The target was a helix-turn-helix (HTH) domain-containing protein from Lactobacillales.

Target sequence: MKGKSKLRKYREESGHSQIDLAEKMAVTQQSISSWETGRTIPKPYQMKKLSEILEVDMDELFYDVFNVDEREEQLS

Starting nanobody, numbered sequentially along the chain: QVQLQESGGGLVQAGGSLRLSCAVSGITFSDATMYWYRQAPGKQRELVAIISDDVSTYYADSAKGRFTISRDNTKNTVYLQMDNLKPEDTAVYYCNAFWDGRHYWGQGTQVTVSS

Predicted complex (target, then binder):
Amino acid sequence: MKGKSKLRKYREESGHSQIDLAEKMAVTQQSISSWETGRTIPKPYQMKKLSEILEVDMDELFYDVFNVDEREEQLS
Amino acid sequence: QVQLQESGGGLVQAGGSLRLSCAVSGITFSDATMYWYRQAPGKQRELVAIISDDVSTYYADSAKGRFTISRDNTKNTVYLQMDNLKPEDTAVYYCNAFWDGRHYWGQGTQVTVSS
């Protein structure tokens, strides 16, 4: 399920609720939900903080930002 | 109608510099997060740098210390200053804007670095 957010995967594996993570990030739960669905994308400093909290390298946590699937781009 | 137009690519010798520009229209540029990606033949398009609306920046490991992303909101333009270029930097460079929940892509500009 490549459409599912790696942020959601790793948040759930770490045992953080959206509310818990939002508190640590000093953002709203809606911001976490929005990042997980792709409606918004965390800013660079937020990406780094998420990587630190969840203990996942940024290039794994935000793989879909760091690497673009060429097949999907040809349809645009 | 959203348009992103890259420019500034070309042929350069290793060790040289280039400055890429991406002029953007049709969005509220000051609200957008801007990205540079690159794609070498036969490889996946990969991130080079990010600059958010509040000018937080991120650089891929391959770009750190050599490339600088910047923006000029009065000109609706994002830049990539590339210094100390290497043959492995040869690629088509694309700018991308994330605005209003959507990504918008430019057509790309070729950068070729000869040894």

All structures and changes in binding described here were predicted by computation, and none was measured.

The mutation p.Tyr35Phe, in the nanobody's CDR1, was predicted to stabilize the complex relative to the starting design. Tyr35 had only grazed target Ile41 and Val65, whereas Phe35 packed against Val65. Removing the hydroxyl probably suited these nonpolar neighbors, even though binder Arg45 lost its contacts with target Val68 and binder Leu47 lost its backbone hydrogen bond to target Phe66. This variant became the reference, the design on which further mutations were made and against which they were judged.

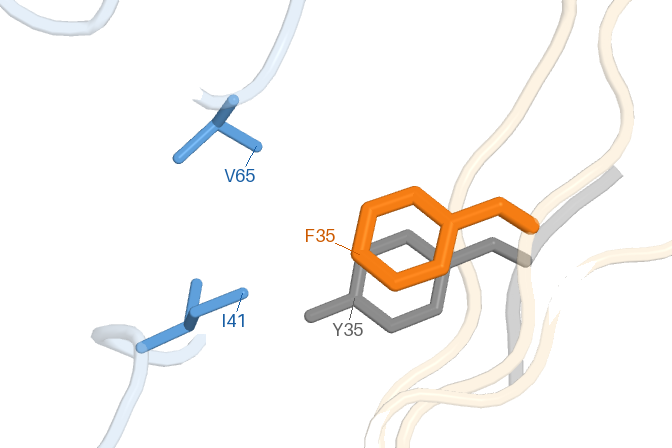
The site of p.Tyr35Phe, with the old side chain in gray, the new one in orange, and target Ile41 and Val65 in blue. Only one of the repeated predictions is pictured each time, with dashes for its possible hydrogen bonds; the text goes by what most predictions agree on, which may be fewer bonds.

In CDR3, p.Tyr104Lys had a neutral predicted effect. Neither tyrosine nor lysine made lasting contact with the target, so the new positive charge apparently had no partner there. The reference stayed as it was.

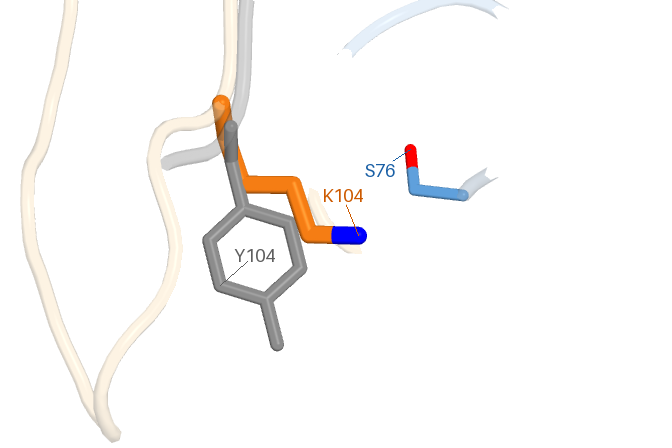
The mutation p.Tyr104Lys, shown with target Ser76.

For p.Asp53Ile, in CDR2, the predicted effect was negative. Asp53 had formed a salt bridge with target Lys43, while isoleucine made no stable contact at all. A hydrocarbon side chain cannot pair with the charged tip of a lysine, which likely explained the loss, and the aspartate was retained.

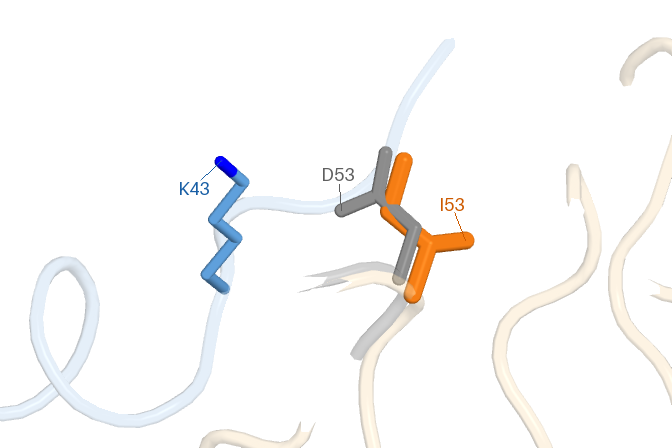
The mutation p.Asp53Ile, shown with target Lys43.

The CDR3 mutation p.Tyr104Phe left the predicted stability of the complex essentially unchanged. Like tyrosine, phenylalanine did not engage the target consistently. Removing a hydroxyl had helped at position 35, beside nonpolar target residues, but here it seemed immaterial, and the variant was not adopted.

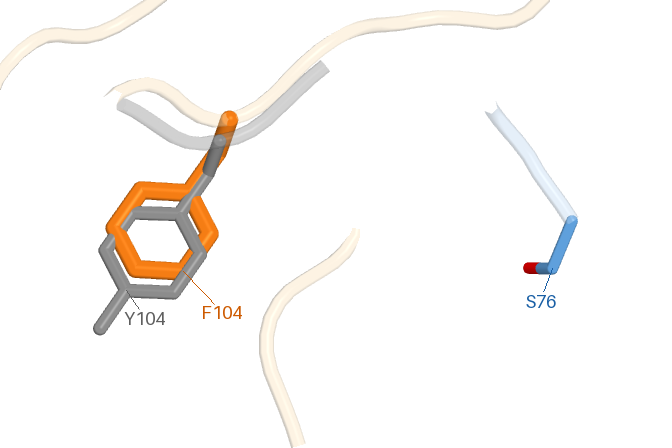
The mutation p.Tyr104Phe, shown with target Ser76.

Introducing p.Asp54Asn into CDR2 was predicted to destabilize the complex. Asp54 had both rested against target Lys43 and formed a salt bridge with it; asparagine kept only the packing. Because the two side chains are nearly the same size and shape, the comparison pointed to the negative charge as the useful feature. Asp54 stayed.

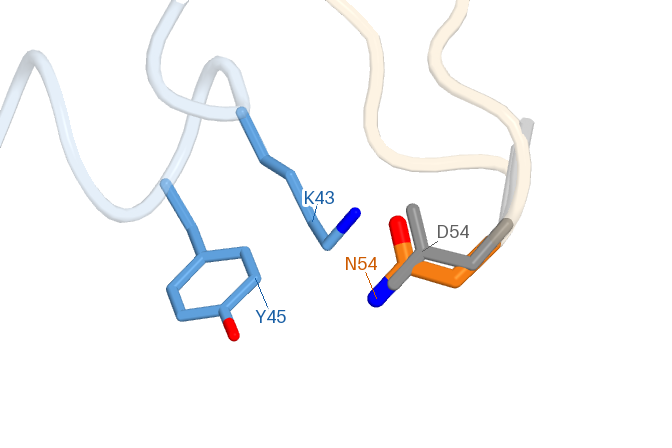
The mutation p.Asp54Asn, shown with target Lys43 and Tyr45.

The predicted effect of p.Tyr104Gly, in CDR3, was negative. The contacts offered no explanation, since neither residue touched the target steadily. Given that lysine and phenylalanine had been tolerated, glycine may have made the loop too flexible to hold its binding shape. Tyr104 was kept.

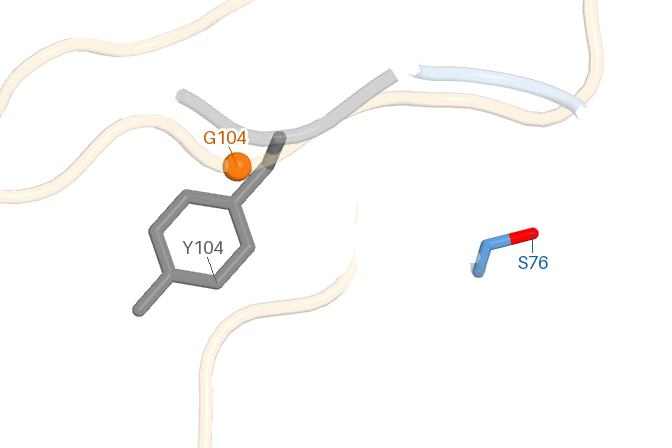
The mutation p.Tyr104Gly, shown with target Ser76.

The variant carrying p.Ser56Met in CDR2 was predicted to destabilize the complex strongly and was discarded. Ser56 had packed against target Pro44 and hydrogen-bonded to the backbone of Tyr45, both in a helix. Methionine lay against both residues but had no hydroxyl to make that bond. Binder Phe35 also lost its contact with target Val65, and binder Ser52 with target Lys43, although the Leu47 backbone bond returned. The longer side chain seemed to sacrifice a precise polar contact and disturb the surrounding fit.

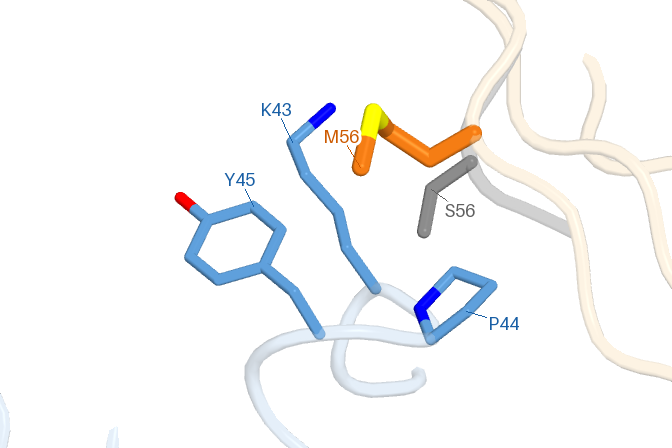
The mutation p.Ser56Met, shown with target Lys43, Pro44 and Tyr45.

With p.Ile50Phe, also in CDR2, the predicted effect was negative. Isoleucine had packed on target Pro44; phenylalanine reached Met47 as well, and binder Phe35 gained contact with target Ile41. However, the salt bridge from binder Asp54 and the hydrogen bond from binder Ser56 both disappeared. The bulky ring probably bought its extra packing by displacing these polar neighbors, and Ile50 remained.

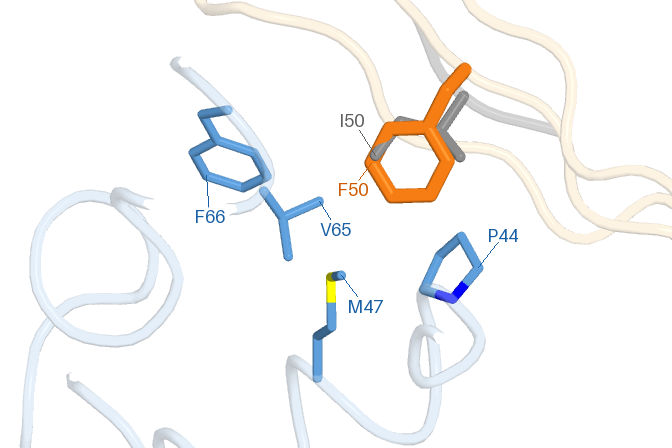
The mutation p.Ile50Phe, shown with target Pro44, Met47, Val65 and Phe66.

The CDR2 mutation p.Tyr58Phe was predicted neither to stabilize nor to destabilize the complex appreciably. Both rings packed against target Pro44, Met58 and Phe66, suggesting that this hydrophobic patch needed the ring more than the hydroxyl. Elsewhere in the binder, Leu47 regained its backbone bond while Asp54 lost its salt bridge. The reference kept its tyrosine.

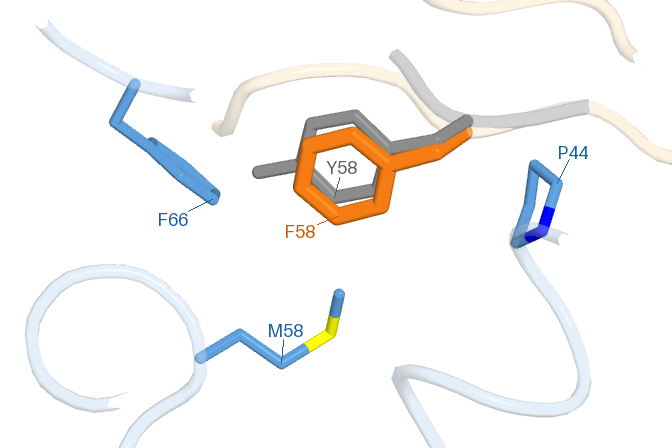
The mutation p.Tyr58Phe, shown with target Pro44, Met58 and Phe66.

For p.His103Glu, in CDR3, the predicted effect was positive. Histidine had packed against target Val68, whereas glutamate lay against Lys2, in a loop at the target's N-terminus, and formed a salt bridge with it. The nanobody shifted on the target, and its Thr33 and Phe35 both gained packing against target Ile41. The new charge pair was a plausible source of the improvement, though its share could not be separated from that of the repositioning. This variant, which also carried p.Tyr35Phe, became the reference.

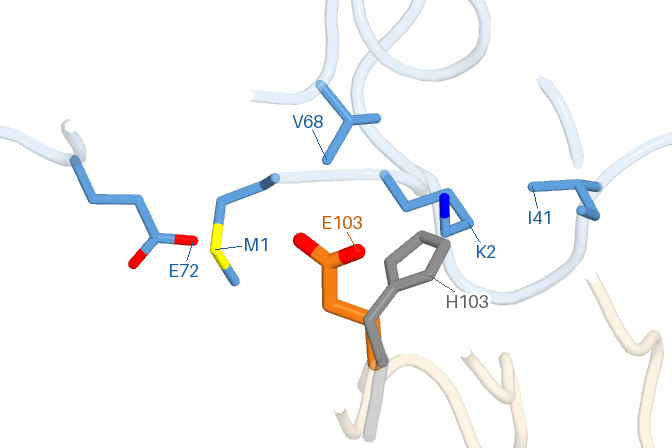
The mutation p.His103Glu, shown with target Met1, Lys2, Ile41, Val68 and Glu72.

Against the new reference, p.Phe98Trp in CDR3 was predicted to destabilize the complex. Phe98 had nestled among target Lys2, Gly3, Arg39, Thr40 and Ile41, all loop residues, but tryptophan touched only Lys2 and Ile41. Binder Thr33 lost its hold on Ile41, and new packing by binder Tyr37 and Ile50 did not compensate. The larger ring system apparently fitted this niche less well, so Phe98 was retained.

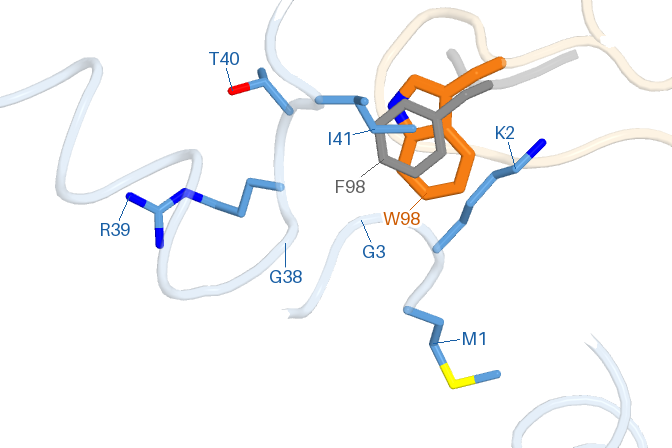
The mutation p.Phe98Trp, shown with target Lys2, Gly3, Arg39, Thr40 and Ile41 among the surrounding residues.

At the same position, p.Phe98Gln had a strongly negative predicted effect. Of the target residues that phenylalanine had touched, glutamine kept only Ile41. Binder Thr33, Phe35 and Asp54 each lost packing too, although Ile50 reached target Met47. A flexible polar side chain was evidently a poor substitute for a flat nonpolar ring. Taken with the tryptophan variant, this suggested that both size and chemistry mattered, and phenylalanine stayed.

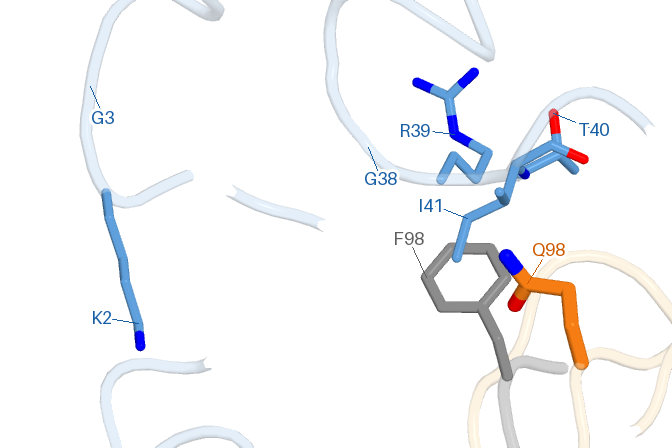
The mutation p.Phe98Gln, shown with target Lys2, Gly3, Gly38, Arg39, Thr40 and Ile41.

In CDR2, p.Ile50Met was predicted to destabilize the complex. As phenylalanine had, methionine added target Met47 to the existing Pro44 contact. Binder framework residues Gln44, Arg45 and Leu47 gained hydrogen bonds to the target backbone, but CDR1 lost its packing on target Ile41 and Val65. Again, a longer reach at position 50 seemed to come at the expense of other contacts, and the mutation was dropped.

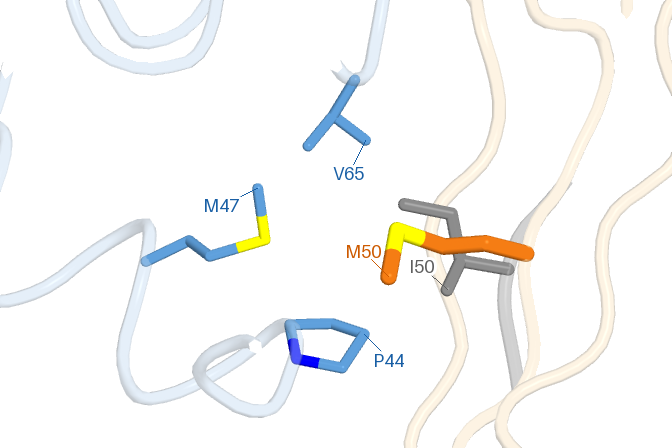
The mutation p.Ile50Met, shown with target Pro44, Met47 and Val65.

The predicted effect of p.Ile50Thr was negative and large. Threonine barely reached target Pro44, against which isoleucine had packed, and binder Phe35 lost contact with target Val65. Although branched like isoleucine, threonine is smaller and polar, and it probably left this hydrophobic spot underfilled. Ile50 was kept.

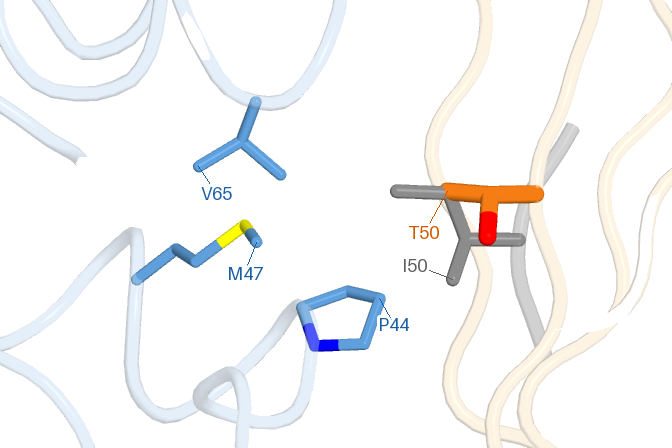
The mutation p.Ile50Thr, shown with target Pro44, Met47 and Val65.

Removing a CDR2 side chain with p.Ser56Gly was predicted to destabilize the complex. The hydrogen bond to the backbone of target Tyr45 vanished, and the packing on Pro44 dwindled to a glancing touch. Binder Glu103 gained a hydrogen bond to the backbone of target Lys2, but this was not enough. Since glycine could hardly cause crowding, the serine itself appeared to contribute, and it was retained.

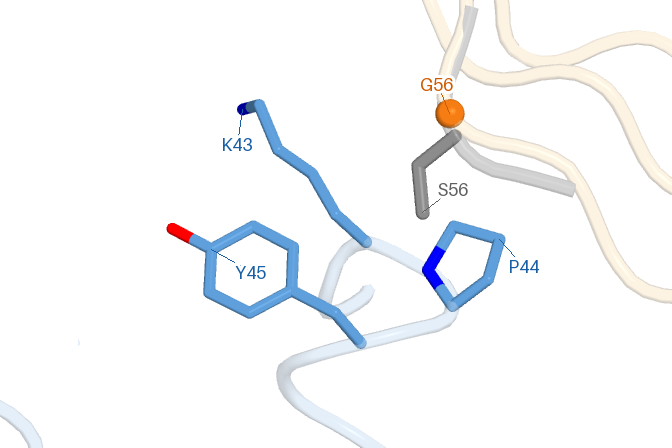
The mutation p.Ser56Gly, shown with target Lys43, Pro44 and Tyr45.

Nearby in CDR2, p.Ser52Pro had a negative predicted effect. Serine had packed on target Lys43, and proline touched Pro44 as well. Yet binder Ser56 lost both its packing and its hydrogen bond, and binder Phe35 parted from target Val65. Proline restricts the backbone and may have bent the loop away from its preferred shape. The reference was unchanged.

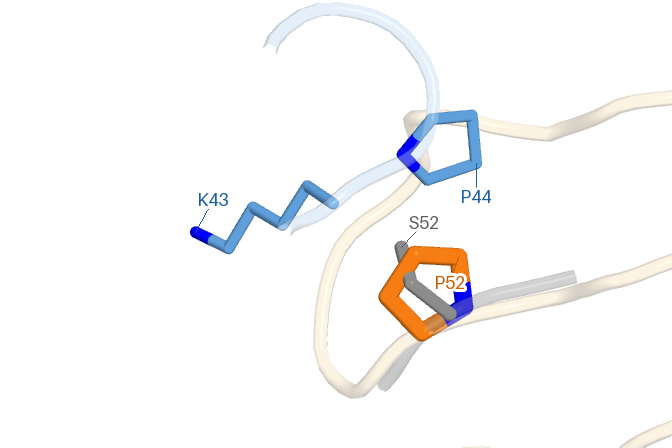
The mutation p.Ser52Pro, shown with target Lys43 and Pro44.

The CDR2 mutation p.Asp54Tyr was predicted to destabilize the complex severely. Aspartate's packing and salt bridge with target Lys43 were lost, and tyrosine found no steady contact in their place. The nanobody also shifted, and its Ser56 let go of target Pro44 and Tyr45. Asparagine had already suggested that the charge mattered; the added bulk probably made matters worse. Asp54 remained.

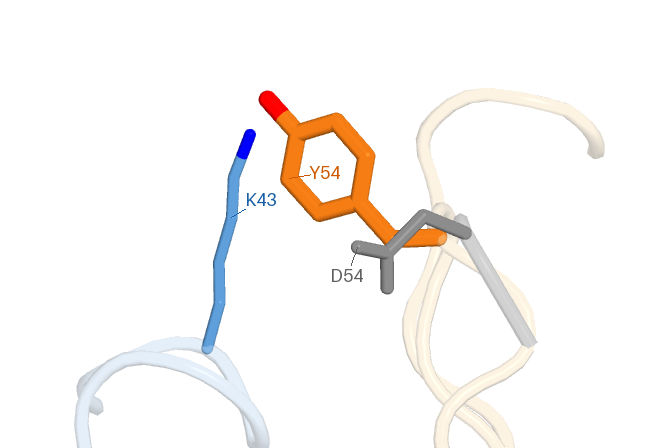
The mutation p.Asp54Tyr, shown with target Lys43 and with the old binder superimposed on the new pose.

For p.Ser56Thr, in CDR2, the predicted effect was negative, and the variant was set aside. Threonine packed against target Tyr45 but lost serine's contact with Pro44 and its hydrogen bond to the Tyr45 backbone, while binder Tyr37 gained packing on target Lys2. The extra methyl group may have kept the hydroxyl from lining up. Every replacement tried here had lost this bond, whatever its size.

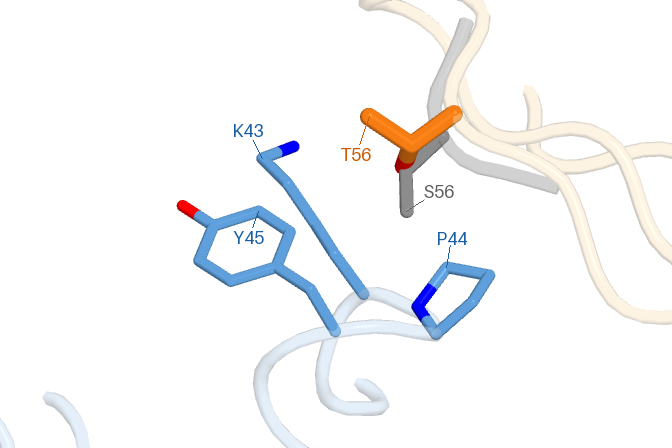
The mutation p.Ser56Thr, shown with target Lys43, Pro44 and Tyr45.

The best design overall combined p.Tyr35Phe and p.His103Glu. It was predicted to form a far more stable complex than the starting nanobody, and its interface was modelled with confidence.

Final sequence: QVQLQESGGGLVQAGGSLRLSCAVSGITFSDATMFWYRQAPGKQRELVAIISDDVSTYYADSAKGRFTISRDNTKNTVYLQMDNLKPEDTAVYYCNAFWDGREYWGQGTQVTVSS

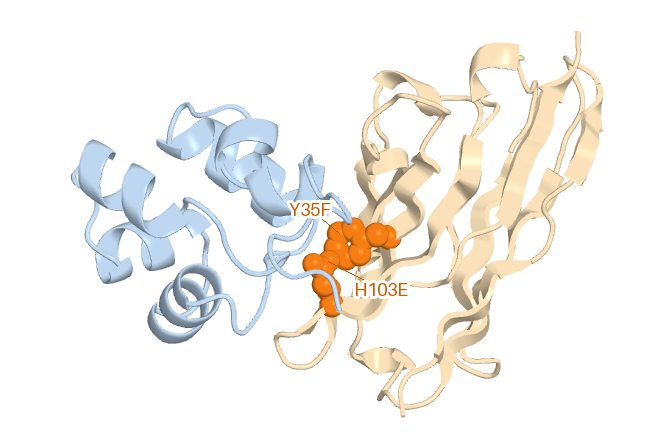
The whole final complex, with the target in pale blue, the binder in pale orange and the side chains that differ from the start as orange spheres.

For this target, the predictions favored acidic binder residues facing its lysines: Asp53 and Asp54 at Lys43, and Glu103 at Lys2. They also favored well-fitted nonpolar side chains, namely Phe35 against target Lys2, Ile41 and Val65, Ile50 against Pro44, Phe98 between the N-terminus and the Arg39 to Ile41 loop, and either tyrosine or phenylalanine at binder position 58 against target Pro44, Met58 and Phe66. Serine was preferred at binder position 56, where its small hydroxyl-bearing side chain could reach the backbone of target Tyr45. Binder Tyr37, Leu47 and Trp105 added framework contacts along the target's Val65 to Val68 stretch, but were never varied.

The predictions disfavored removing either CDR2 acid, replacing Ser56, making position 50 or 98 larger or more polar, and placing proline at 52 or glycine at 104. Extra contact at the mutated residue was no gain when it cost neighboring residues their fit.